Substitutions in a minibinder against an Acinetobacter Fels-1 Prophage Protein-like family protein

Our target was a Fels-1 Prophage Protein-like family protein from Acinetobacter.

Target sequence: MLSSAVIAKTSSSVYSPAKGVICDKYICADKKGVSKKLTAKYLGTYKANKAFSQGDFDKSAFTLSNGVFCDTKTKLCHVDRYFENGHRSKIDRTTTDRLFKNK

Starting minibinder sequence: SLKEYERLLRKALKKAIKKAKDPDEREKLERAFRFLEERGYRRFFEIVEKRGVSRRKAFLKMKKFLDSGNYEAFIVYFLNIQ

In silico complex, binder last:
């Protein structure tokens, strides 16, 4: 039976519901950063209100739930947000391309 | 105090991990727990304070989210406050 293969794919935490938009289970962003409007559009207004209920956090430099860190100033996403010996972690090419390289 | 924040937050996270019904939320709560235990609660709150958020405010928000079962808010807040 083939239905079990679909379960494995639905466990992905980061996806692109439209060109230039990335979402995880909790937030959505585009090249301008995390967006409550996009989060409401793709994840629902209830989830958007819950996720943004804490007030301000930096929507222009943000971390997705898979640990990938994106910065709209550099237009790069990195495998995590932490520095090692003064350097950013490795570039996550897939997320960078999805978020910033769509023309 | 910082020791009290550490004790209460650790307890709230352990309880939340047991109560979380969504597997992805549970995994993210477990990752947050491991991060805090390995990096240290003092260091975490020092980073939060450098971002301009008082440790009391950050502790109260995180505990409220965990106690109320709003794990989505906890996860987003934890990932982006540091």
């Amino acid at each position: 039976m083939l239905s079990s293969a679909v379960i494995a794919k639905t466990s992905s935490s980061v996806y692109s519901p439209a060109k230039g938009v990335i979402c995880d289970k909790y937030i959505c962003a585009d090249k301008k950063g995390v967006s409550k409007k996009l989060t409401a559009k793709y994840l629902g207004t209830y989830k958007a209100n819950k996720a943004f209920s804490q007030g301000d956090f930096d929507k222009s430099a943000f971390t997705l739930s898979n640990g990938v860190f994106c910065d709209t100033k550099t237009k790069l996403c990195h495998v995590d947000r932490y520095f090692e010996n003064g350097h950013r972690s490795k570039i996550d090419r897939t997320t960078t391309d999805r978020l910033f390289k769509n023309k | 105090s910082l020791k009290e924040y550490e004790r209460l937050l650790r307890k709230a996270l352990k309880k939340a991990i047991k109560k979380a019904k969504d597997p992805d939320e549970r995994e993210k709560l477990e990752r947050a727990f491991r991060f805090l235990e390995e990096r240290g609660y003092r260091r975490f709150f020092e980073i939060v304070e450098k971002r301009g958020v008082s440790r009391r405010k950050a502790f109260l928000k995180m505990k409220k989210f965990l106690d109320s079962g709003n794990y989505e808010a906890f996860i987003v807040y934890f990932l982006n406050i540091q």

Both the structures and the effects on binding are computed predictions, and they may be mistaken.

We began with K28->Q, in the binder's second helix, which ranked higher than the start. Lysine had rested against target S65. Glutamine kept that contact, added a hydrogen bond to the S65 backbone and reached target Y26, so its amide probably suited this polar spot better. This variant became the parent sequence.

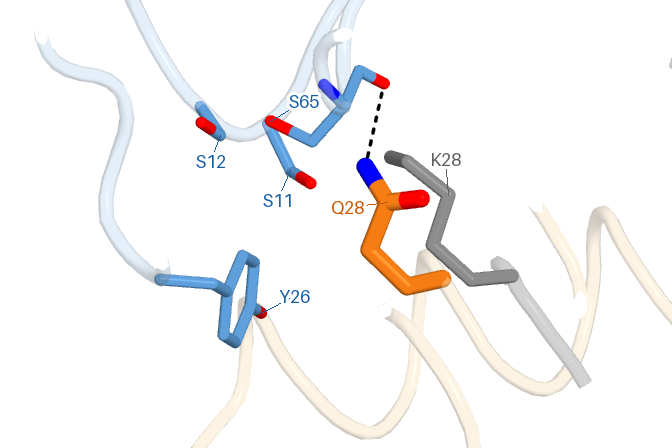
Binder K28->Q near target Y26 and S65, with the old side chain gray, the new one orange and target residues blue. Dashes in these pictures mark polar contacts in a single prediction; the text counts only contacts that most of the models share.

In round two, V76->Y in the binder's fifth helix was predicted to be strongly deleterious. Valine had nestled against target I27 and F57, whereas the tyrosine variant could not be placed reliably on the target. The ring was probably too large for this hydrophobic site, and valine stayed.

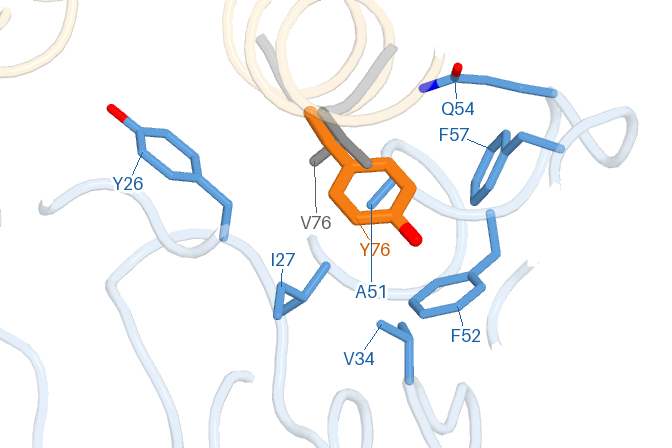
Binder V76->Y among target I27, A51, Q54 and F57.

Next, E27->Q in the second helix was predicted to be neutral and was not kept. Glutamate and glutamine each hydrogen-bonded to target S11, suggesting that the charge mattered little.

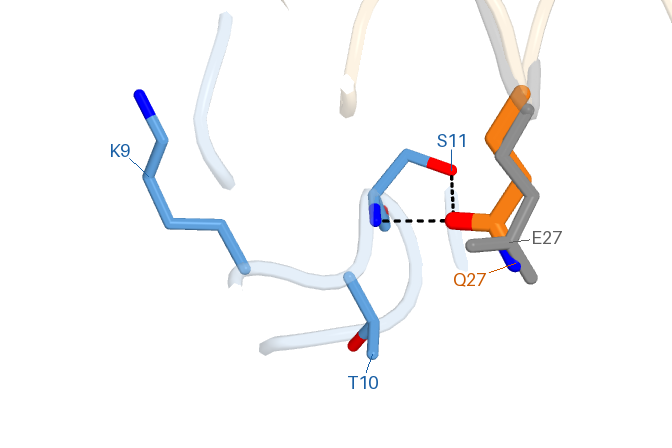
Binder E27->Q beside target K9, T10 and S11.

A shorter amide at the same position, E27->N, also ranked level with the parent sequence. Asparagine lost the bond to target S11 and found no lasting replacement, so that bond seemed dispensable. Glutamate remained.

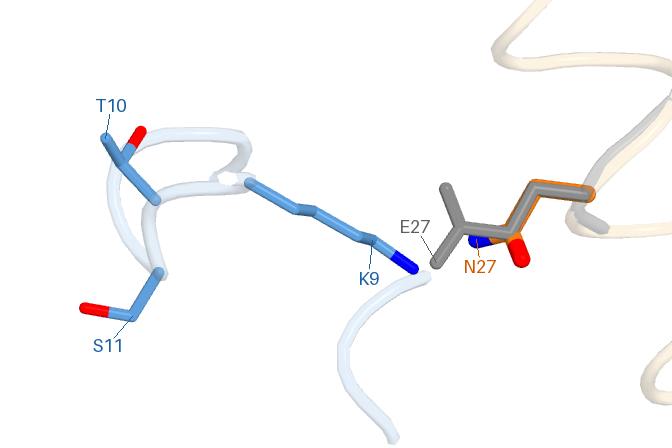
Binder E27->N beside target K9, T10 and S11.

With F35->V, further along the second helix, predicted binding was weaker. Phenylalanine had lain against target Y82, which valine only grazed, and binder D24, E25 and N70 also lost contacts. The aromatic ring probably supplied reach that valine lacked, and it was retained.

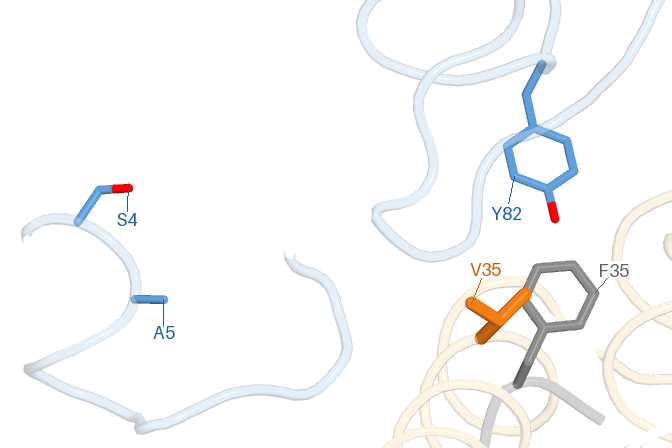
Binder F35->V with target S4, A5 and Y82.

Round six brought E72->I, in the fifth helix, which was superior by the score. Glutamate had touched target Y26 and formed a salt bridge with target K50. Isoleucine gave up the charge pair but still met both residues, and added target A51. Elsewhere, binder D24 gained a salt bridge with target K25, while D24 and E25 lost contacts with target Y26. A ring, a methyl group and the stem of a lysine offer a nonpolar surface, and covering it may have outweighed the lost charge pair. The substitution was carried forward.

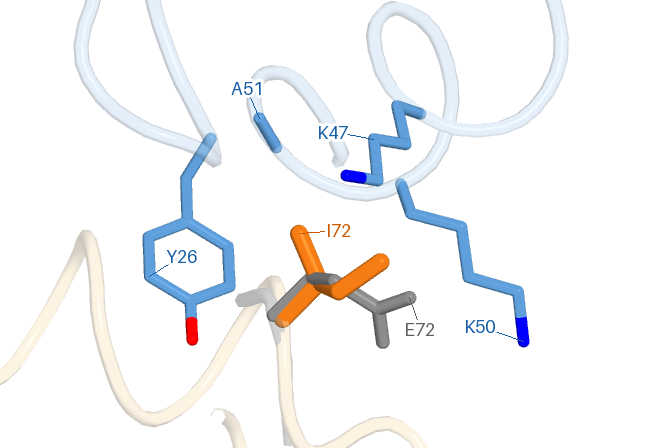
Binder E72->I among target Y26, K47, K50 and A51.

N70->W, in the loop before the fifth helix, ranked lower and was dropped. Asparagine had only brushed target K50 and S53. Tryptophan settled against target Q54, while binder Y77 lost its own contact there, so the large ring may simply have displaced a neighbour.

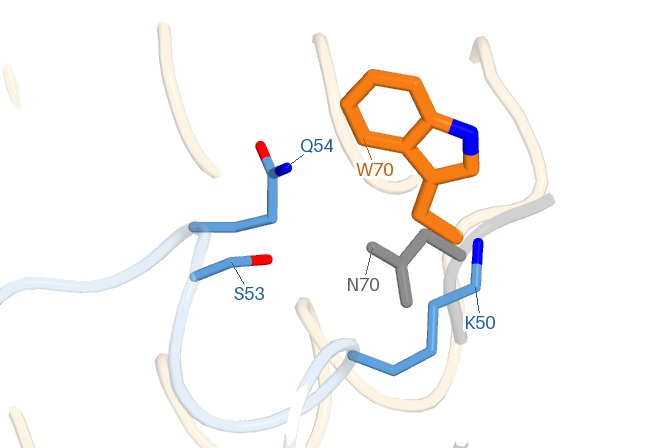
Binder N70->W near target K50, S53 and Q54.

Predicted affinity was essentially unchanged by R39->K, in the second helix. Arginine had scarcely reached target Y82, and lysine made no consistent contact, so there was apparently little to lose. The parent sequence stood.

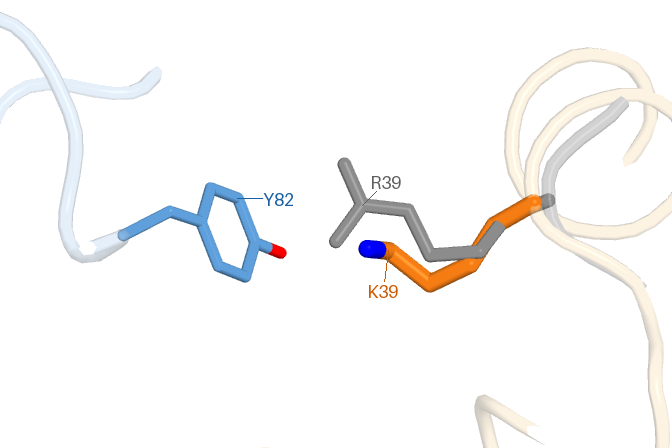
Binder R39->K near target Y82.

In round nine, L79->V in the fifth helix was inferior by the score. Leucine had spanned target T63 and S65. Valine kept the T63 contact and a backbone hydrogen bond to target R81 but missed S65, and binder V76 lost touch with target A51. Leucine stayed, its extra length apparently useful.

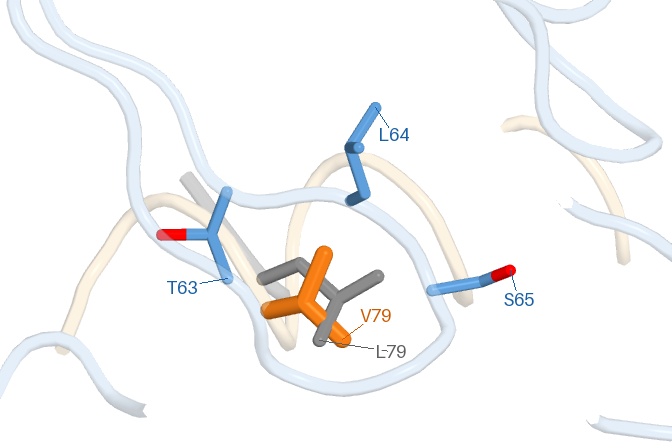
Binder L79->V beside target T63, L64 and S65.

Y77->W, in the same helix, was predicted to be neutral and was not adopted. Either ring lay against target Q54, which seemed to accept both. Elsewhere, binder E25 gained a contact with target Y26 as binder F35 lost its contact with target Y82.

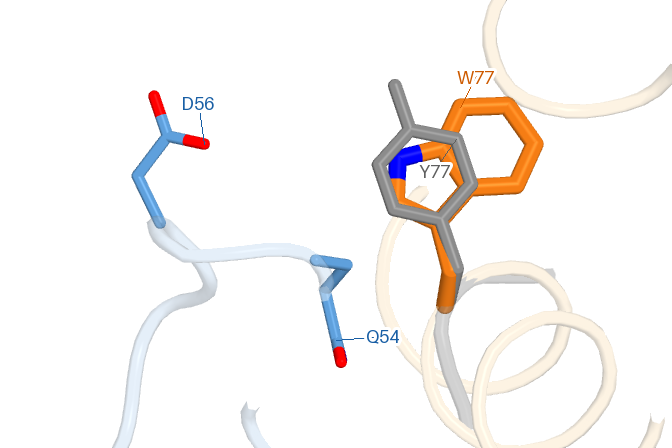
Binder Y77->W near target Q54 and D56.

Then came N80->T, near the end of the fifth helix, and predicted binding was far weaker. Asparagine had fitted against target F57 and F62 while hydrogen-bonding to the backbone of target T63. Threonine kept only the F57 contact, and binder V76 lost its own contact with that ring. The short, branched side chain probably could not reach the backbone as the amide had. Asparagine was retained.

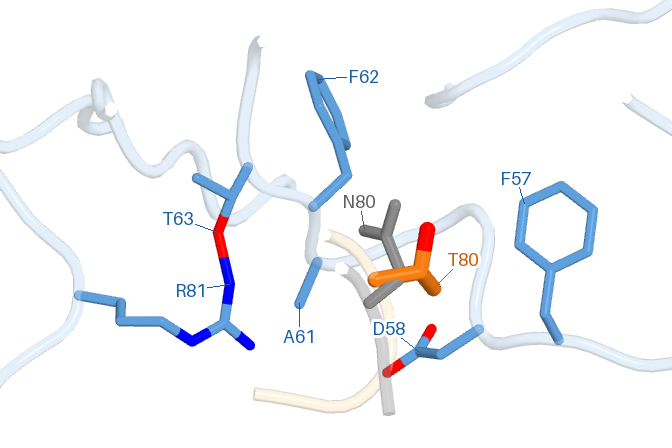
Binder N80->T among target F57, F62 and T63.

At the binder's C-terminus, Q82->D ranked lower. Both residues touched and hydrogen-bonded to target Y82, but aspartate replaced a backbone hydrogen bond to target R81 with a salt bridge. Binder F78 gained a backbone bond to R81, and binder R51 no longer sat close to that like charge. These changes looked favourable, so the contacts did not explain the result. Glutamine stayed.

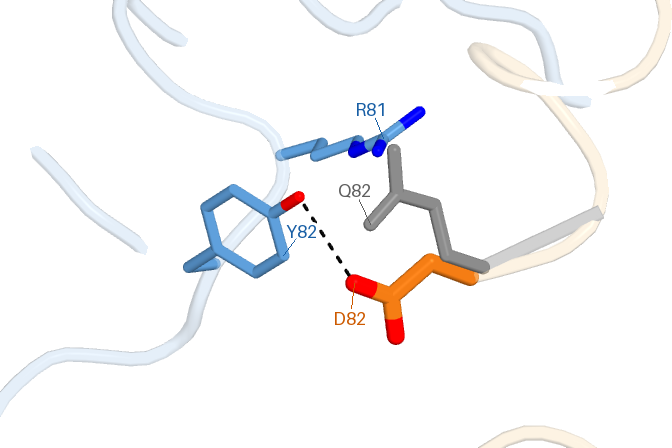
Binder Q82->D beside target R81 and Y82.

Round thirteen returned to the fifth helix with I72->F, and predicted affinity was much lower. Phenylalanine kept isoleucine's contacts with target Y26, K50 and A51 and even added target K47. Nothing in those contacts accounted for the drop, although a rigid ring may have fitted awkwardly. The parent sequence kept isoleucine.

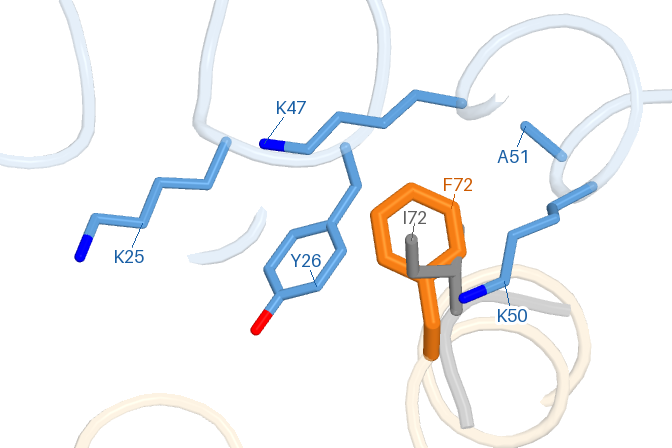
Binder I72->F among target Y26, K47, K50 and A51.

N80->E was predicted to be deleterious and was set aside. Like threonine, glutamate held on to target F57 but lost target F62 and the bond to the T63 backbone. A carboxylate cannot donate a hydrogen bond as an amide can, which may be why.

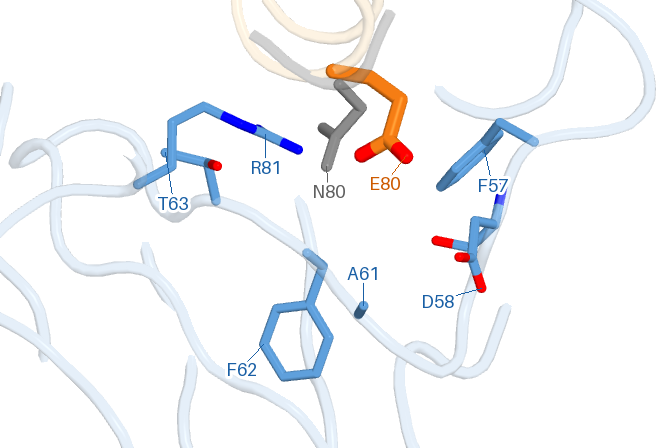
Binder N80->E among target F57, D58, F62 and T63.

With E25->D, early in the second helix, predicted binding was stronger. Glutamate had only skimmed target Y26, whereas aspartate made both a side-chain and a backbone hydrogen bond with it. Binder E27 and Q28 also gained hydrogen bonds to target S11. Removing a methylene kept the charge and apparently let this stretch of helix sit more snugly. The substitution joined the parent sequence.

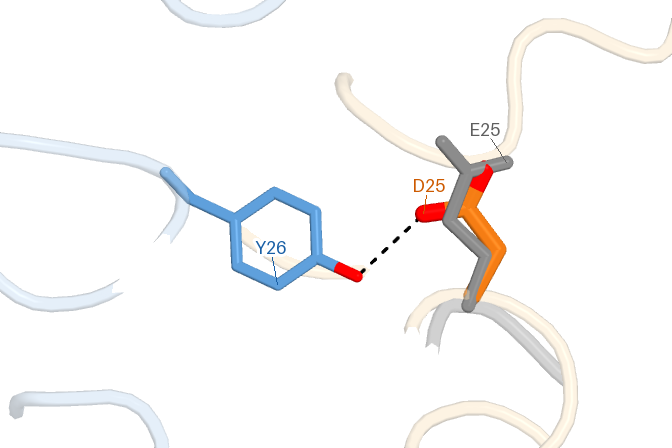
Binder E25->D beside target Y26.

Round sixteen repeated L79->V on this new parent sequence, and it ranked lower. Valine again missed target S65, and it lacked a backbone hydrogen bond that leucine now made with target T63. Binder E27 also came away from target S11. Leucine was kept, and the repeat supported the idea that length mattered here.

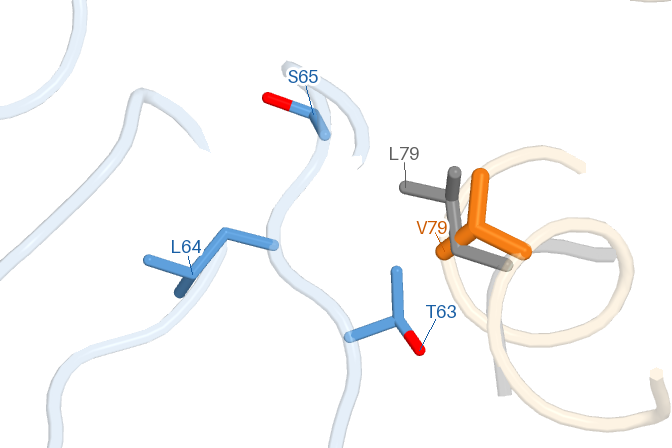
Binder L79->V with target T63, L64 and S65.

N80->F was inferior by the score and was discarded. The ring kept asparagine's contacts with target F57 and F62 and extended to target I27 and V34, but the bond to the T63 backbone disappeared, and binder V76 parted from F57. Extra hydrophobic contact apparently could not make up for those losses.

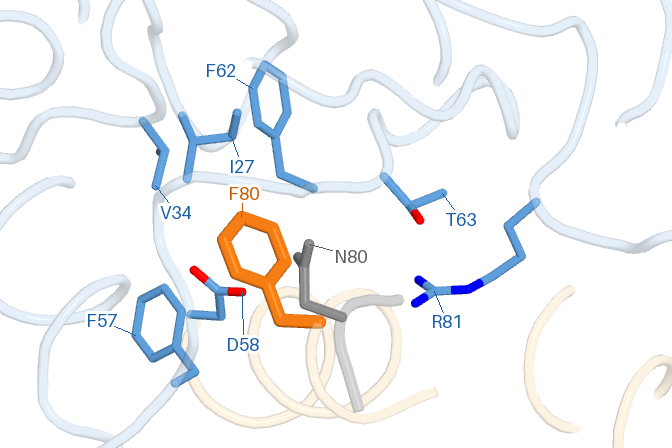
Binder N80->F among target I27, V34, F57, F62 and T63.

F65->S, in the fourth helix, left predicted affinity about the same and was not carried forward. Phenylalanine had leaned on target Q54, which serine hardly reached, suggesting that this contact contributed little.

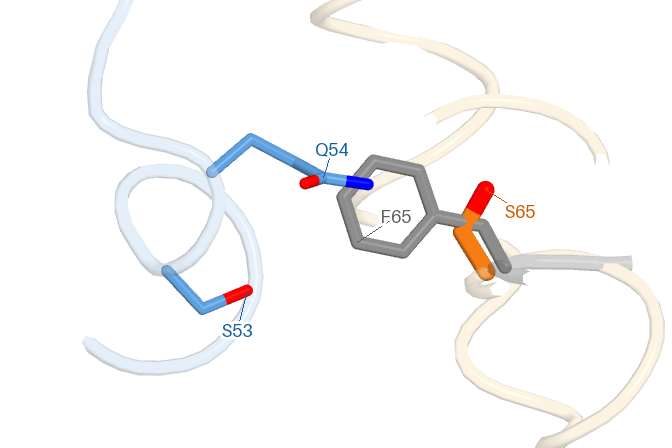
Binder F65->S near target S53 and Q54.

The best design overall carried E25->D/K28->Q/E72->I. It ranked far higher than the start, and its interface was modelled with confidence.

Final sequence: SLKEYERLLRKALKKAIKKAKDPDDREQLERAFRFLEERGYRRFFEIVEKRGVSRRKAFLKMKKFLDSGNYIAFIVYFLNIQ

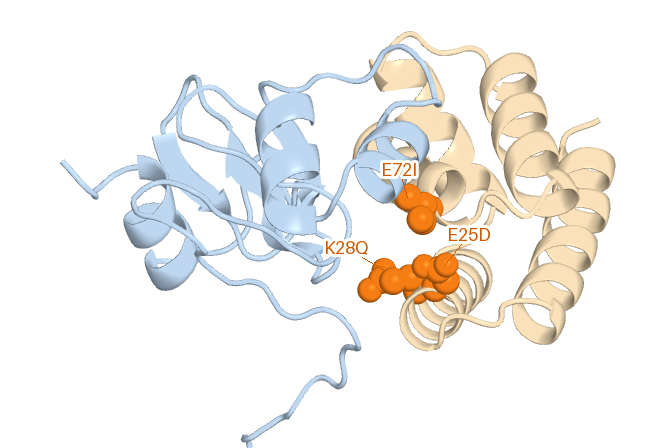
The final complex, with the target pale blue, the binder pale orange and the side chains of E25->D/K28->Q/E72->I as orange spheres.

So what does this target want from a binder? The predictions favoured a fifth helix with aliphatic side chains of particular sizes: isoleucine at 72 against target Y26, K50 and A51, valine at 76 against target I27 and F57, and leucine at 79 across target T63 and S65. Beside them, they favoured asparagine at 80, whose bond to the target T63 backbone no tested replacement reproduced.

On the binder's second helix, the predictions favoured aspartate at 25 and glutamine at 28, hydrogen-bonding around target Y26, S65 and S11, along with phenylalanine at 35 against target Y82. Binder positions 27, 39, 65 and 77 tolerated the substitutions tried. The choices to avoid, by these predictions, were aromatic rings at binder positions 70, 72, 76 and 80, shrinking 35 or 79 to valine, and trading the amide at 80 for threonine or glutamate, or the one at 82 for aspartate.